Client: Which surface does this nanobody cover on the large ribosomal subunit protein bL21c from Pavlovaceae?

Target sequence: MNYAIVEACGKQYWFEPGFFYEVDRLVGTEPGDKISFNKILLVREGETSKLGKPCLKDITVNATVMRHSLDKKVVVFKMRPKKRSRFKTGFRRKITRIHIDSIT

Starting nanobody: QVQLQESGGGLVQPGGSLRLSCAASGSLNDDGYMGWYRQPPGKQREWVATITMEGITFYADSVKGRFAISRDNAKNTVYLQMNDLKPEDTAVYYCNAYQDYIVSWGQGTQVTVSS

Consultant: Mostly strands, including the target's G18, F19, F20, T64, M66 and H99, with the basic R67 and R97 alongside. Numbering is sequential along each chain, with no antibody scheme. The structures and binding changes are all computed, not measured.

Client: What does Y98K+V103L, in CDR3, do?

Consultant: The modelled interface improves, making this the working design. Both positions rest against the target's F19 before and after. Lysine's hydrocarbon stem and the longer leucine may fit that ring better, though neither swap can be credited separately.

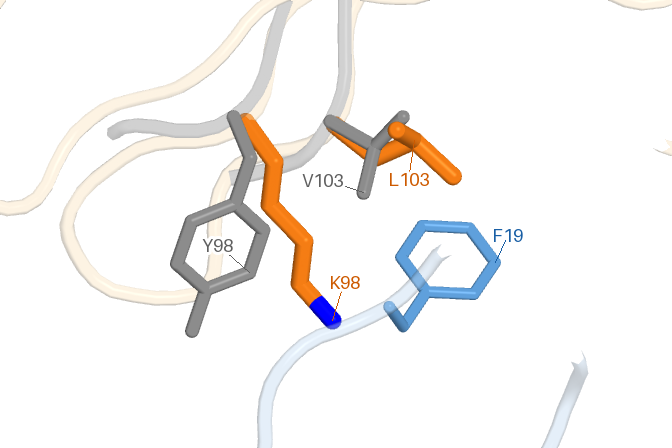
Y98K+V103L beside the target's F19, with old side chains gray, new ones orange and target residues blue. These views use one predicted model apiece and draw its polar contacts as dashes; some don't hold up in repeat predictions, and the text doesn't count them.

Client: And N96H+K98F in the same loop?

Consultant: Predicted binding is reduced. H96 only grazes the target's F19, as asparagine did, while F98 gives up lysine's contact with it. The binder's Q44 also loses a hydrogen bond to the target's M1 backbone. An aromatic ring at 98 does not guarantee stacking.

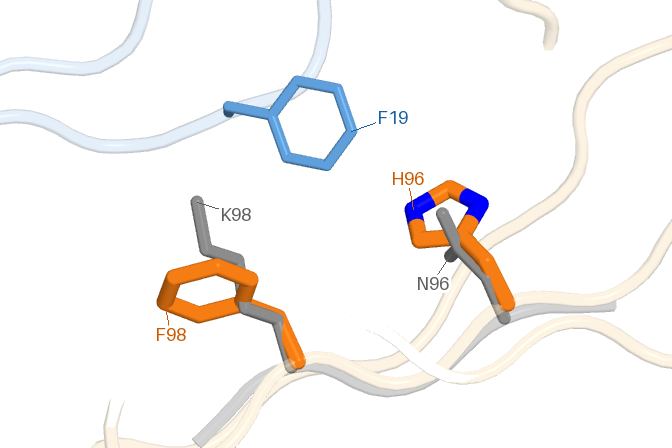
N96H+K98F near the target's F19.

Client: How about Y33V+F58N+N96L?

Consultant: Predicted affinity is far lower, and no reliable pose emerges. In CDR1, Y33 covered the target's F19 and F20; in CDR2, F58 lay against its F20, T64, M66 and H99. Losing both rings plausibly matters more than changing the peripheral N96.

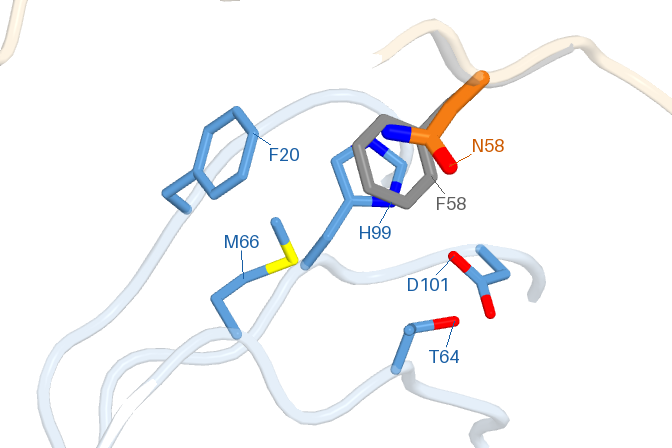
F58N, overlaid on the earlier pose, with the target's F20, T64, M66 and H99.

Client: What about Y33R+M53I+E54D?

Consultant: This mutant is predicted to bind better and becomes the working design. R33 retains tyrosine's packing on the target's F19 and F20, but hydrogen-bonds to the backbone of G18 instead of F20. Arginine can lie along aromatic rings while its tip donates hydrogen bonds. CDR2 positions 53 and 54 make no lasting contact before or after.

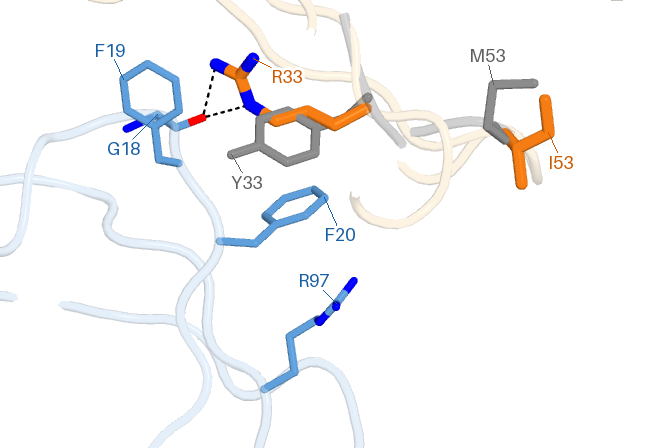
Y33R+M53I with the target's G18, F19, F20 and R97.

Client: What happens with F58T alone?

Consultant: The modelled interface deteriorates sharply, leaving the nanobody's placement uncertain. Threonine is probably too small and polar to span the patch from the target's F20 to H99 as phenylalanine does.

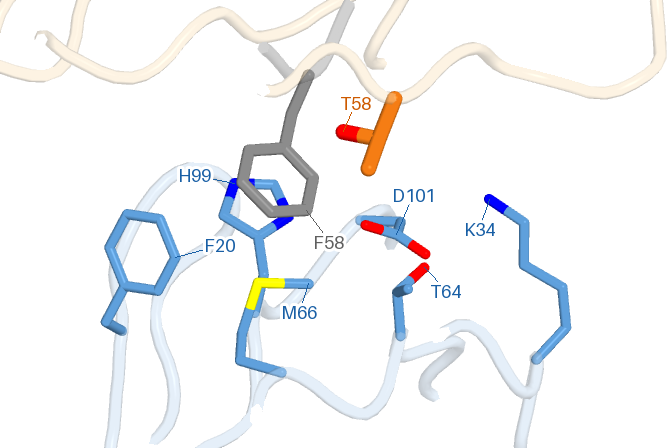
F58T by the target's F20, T64, M66 and H99.

Client: And D30A+F58L?

Consultant: Predicted binding is greatly reduced, again without a dependable pose. D30, in CDR1, only brushed the target's F20 and R97, so I suspect F58L. Leucine is hydrophobic but lacks a broad, flat face.

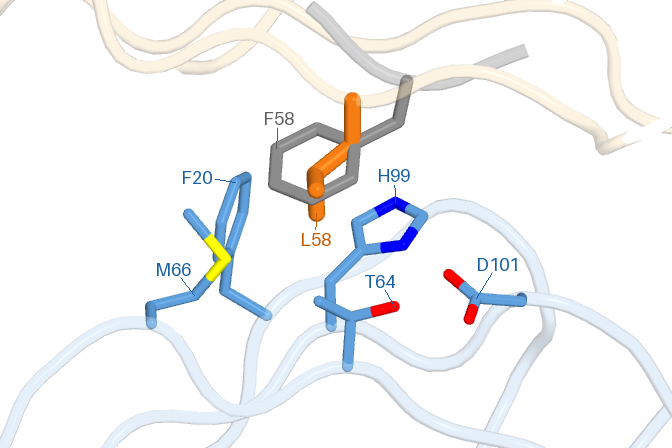
F58L by the target's F20, T64, M66 and H99.

Client: What does reverting with R33Y do?

Consultant: Predicted affinity is lower. Tyrosine still covers the target's F19 and F20, but its hydrogen bond moves from G18 back to F20. Some contacts return elsewhere, while the binder's T50 leaves the target's H99, and its Y37 and W105 leave M1. This single swap shows arginine is favored in this background.

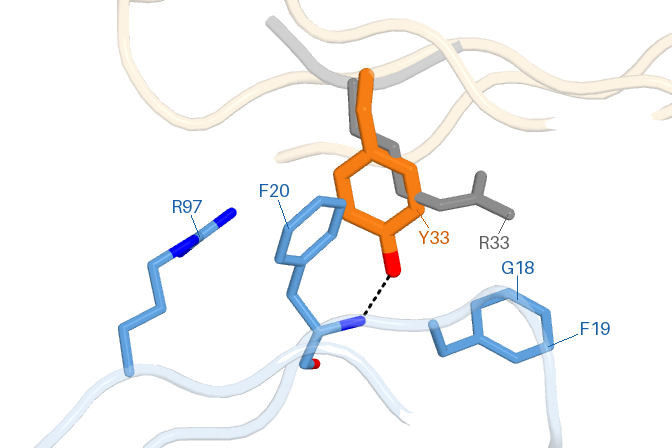
R33Y with the target's G18, F19 and F20.

Client: How does T50V+L103K fare?

Consultant: It is predicted to bind much worse. In CDR2, T50 hydrogen-bonded to the target's G18 backbone and touched F20 and H99; valine, lacking the hydroxyl, merely rests on G18. K103 stays on the target's F19 and gains a salt bridge to E16, which does not rescue the mutant. The missing hydroxyl is a plausible cause, but it is not isolated.

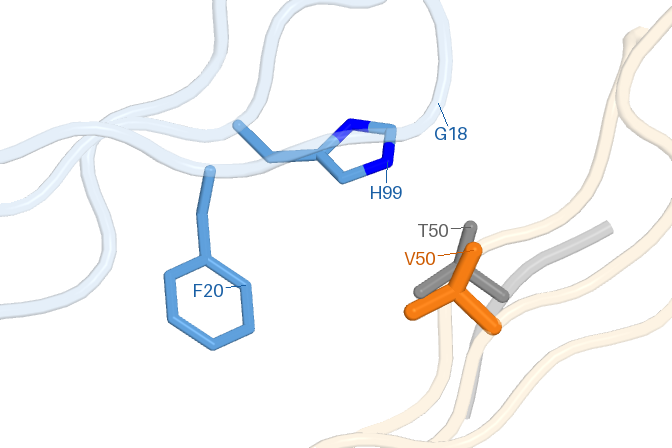
T50V with the target's G18, F20 and H99.

Client: And R33Y+D54E+L103V?

Consultant: Predicted binding is essentially unchanged, so the working design stays. Y33 again bonds to the target's F20 rather than G18, V103 keeps leucine's contact with F19, and position 54 remains unengaged. The contacts don't explain why the penalty of R33Y alone disappears.

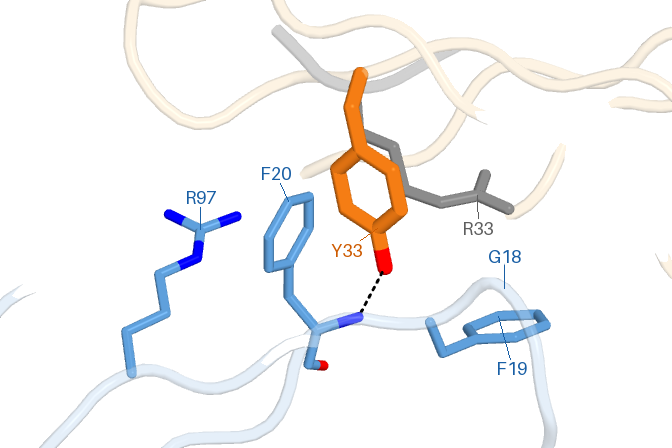
R33Y beside the target's G18, F19 and F20.

Client: What about R33K+F58L+L103F?

Consultant: Predicted affinity is much lower, with no trustworthy pose. The swaps alter the binder's contacts with the target's G18, F19 and F20 all at once. Since the other F58L mutant behaved similarly, this says little about K33 or F103.

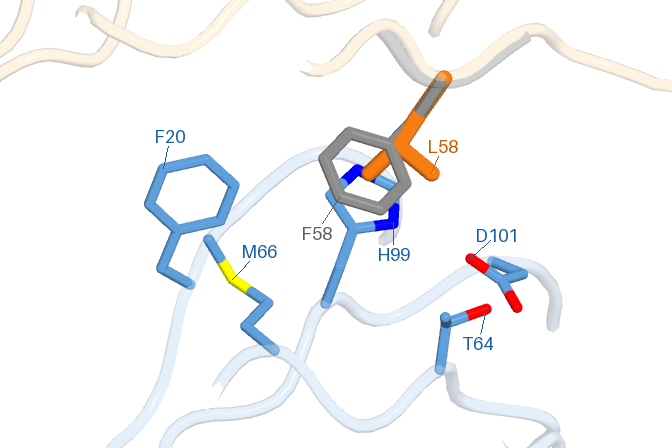
F58L, laid onto the earlier pose, near the target's F20, T64, M66 and H99.

Client: And R33Y+K98Y+L103V?

Consultant: The modelled interface deteriorates greatly. Y33 and V103 still touch the target's F19, but Y98 loses the contact lysine had. This mutant differs from R33Y+D54E+L103V only at 54 and 98, which suggests that lysine is the better choice at 98, though an effect of 54 cannot be excluded.

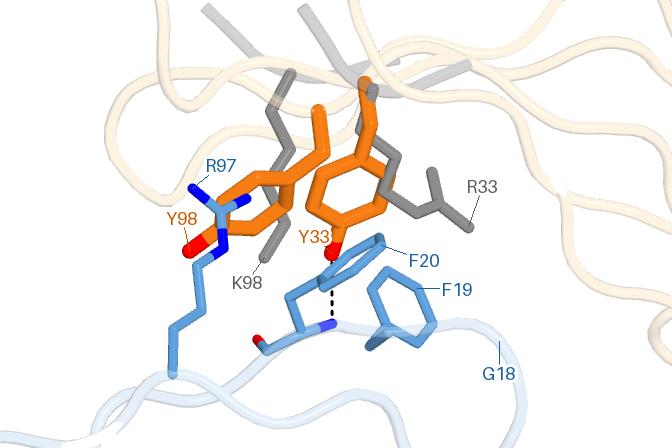
R33Y+K98Y with the target's G18, F19 and F20.

Client: What comes of D31Q+F58S?

Consultant: It is predicted to bind far worse, and no pose is convincing. Neutral glutamine cannot form the salt bridge that D31, in CDR1, made with the target's R67, and serine offers little to the patch around M66. Given F58T, the swap at 58 could be enough to explain it.

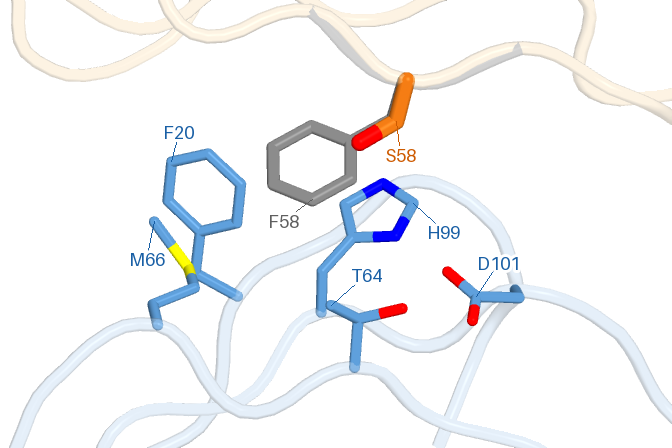
F58S, superimposed on the earlier pose, with the target's F20, T64, M66 and H99.

Client: And R33S alone?

Consultant: Predicted binding is reduced. Serine just skims the target's F20, losing arginine's packing on F19 and its hydrogen bond to G18. The binder's T50 loses its own bond to G18 as well. Serine seems too short for this spot.

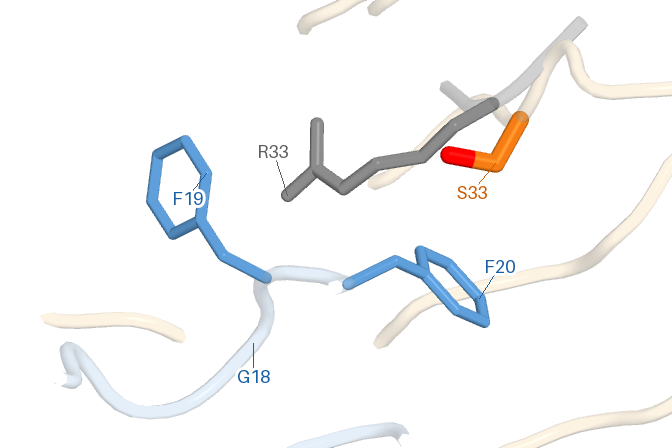
R33S with the target's G18, F19 and F20.

Client: How about L103I?

Consultant: Predicted affinity is higher, and the swap joins the working design. Both isomers sit against the target's F19. Isoleucine branches nearer the backbone and may fit the ring more snugly, but the contacts themselves don't explain the gain.

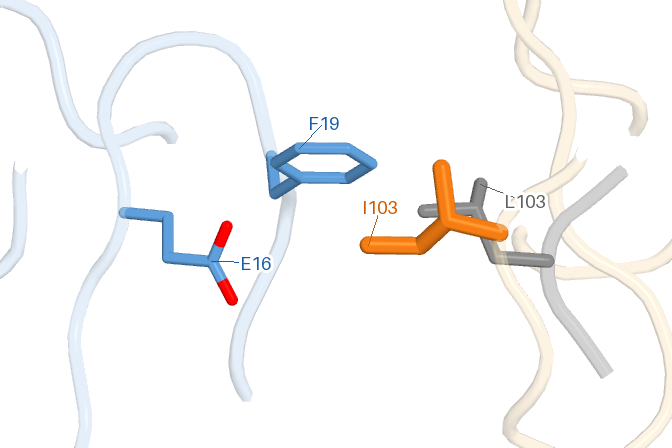
L103I beside the target's E16 and F19.

Client: What does F58H do?

Consultant: The modelled interface deteriorates severely, and the pose becomes uncertain. Histidine is aromatic, but smaller and more polar than phenylalanine. The patch around the target's F20 and M66 apparently needs more than just a ring.

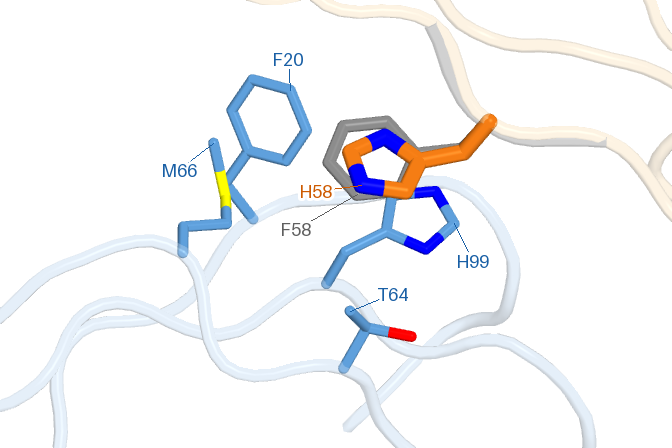
F58H, placed on the earlier pose, with the target's F20, T64, M66 and H99.

Client: And D31E+R33F+F58L?

Consultant: Predicted binding is far weaker, with no credible pose. Glutamate keeps the charge that paired with the target's R67 and R97, while F33 has no side-chain donor for the G18 backbone. With F58L present too, neither swap can be judged individually.

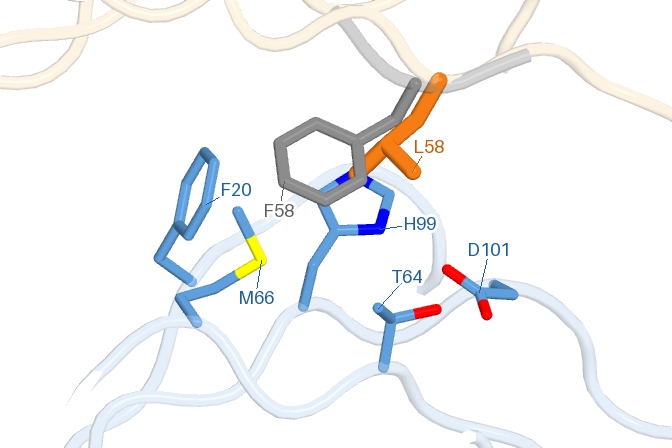
F58L near the target's F20, T64, M66 and H99.

Client: What about D30G+T52Y?

Consultant: This mutant is predicted to bind much worse. G30 loses aspartate's contact with the target's F20. In CDR2, Y52 keeps threonine's contact with F20, reaches M66 and hydrogen-bonds to H99, yet the binder's R33, T50 and F58 all come away from F20. The bulky ring may crowd them out, although glycine could also loosen CDR1.

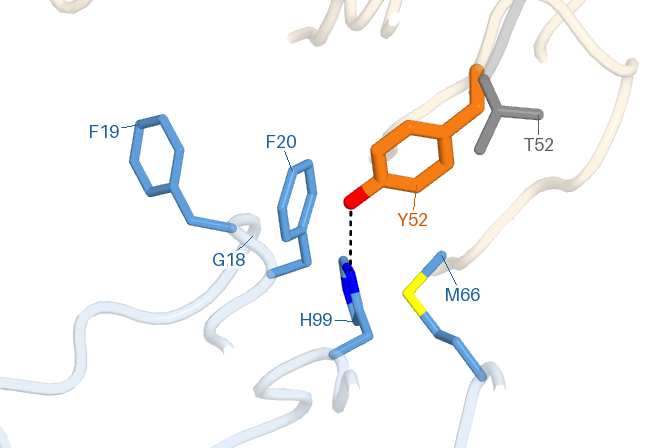
T52Y with the target's F19, F20, M66 and H99.

Client: Which design comes out best overall?

Consultant: The one carrying Y33R+M53I+E54D+Y98K+V103I relative to the start. It is predicted to bind far better than the starting nanobody, with a confidently modelled interface.

Final sequence: QVQLQESGGGLVQPGGSLRLSCAASGSLNDDGRMGWYRQPPGKQREWVATITIDGITFYADSVKGRFAISRDNAKNTVYLQMNDLKPEDTAVYYCNAKQDYIISWGQGTQVTVSS

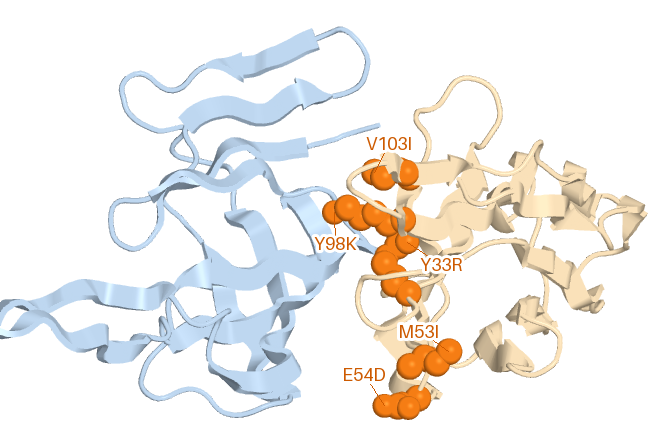
The whole final complex, with the target pale blue, the binder pale orange and side chains that differ from the start as orange spheres.

Client: So what does this target want from a binder?

Consultant: The predictions favor close packing around its F19 and F20, with hydrogen bonds to the neighboring backbone. On the binder, keep phenylalanine at 58, since every mutant replacing it loses a reliable pose. Arginine at 33 combines packing with a bond to the target's G18, and isoleucine at 103 suits F19. Lysine at 98 looks preferable to an aromatic, although it has no steady contact in the final model.

With less direct evidence, the predictions favor the binder's small T50 and T52 beside the target's F20, and acidic D31 facing R67 and R97. The framework residues Y37 and W47, never varied, cover the target's M1 and F19, and its P17, G18, H99 and D101, respectively. Avoid smaller or more polar side chains at 58 and serine at 33, and be wary of bulk at 52 or of any new contact gained at the expense of established ones.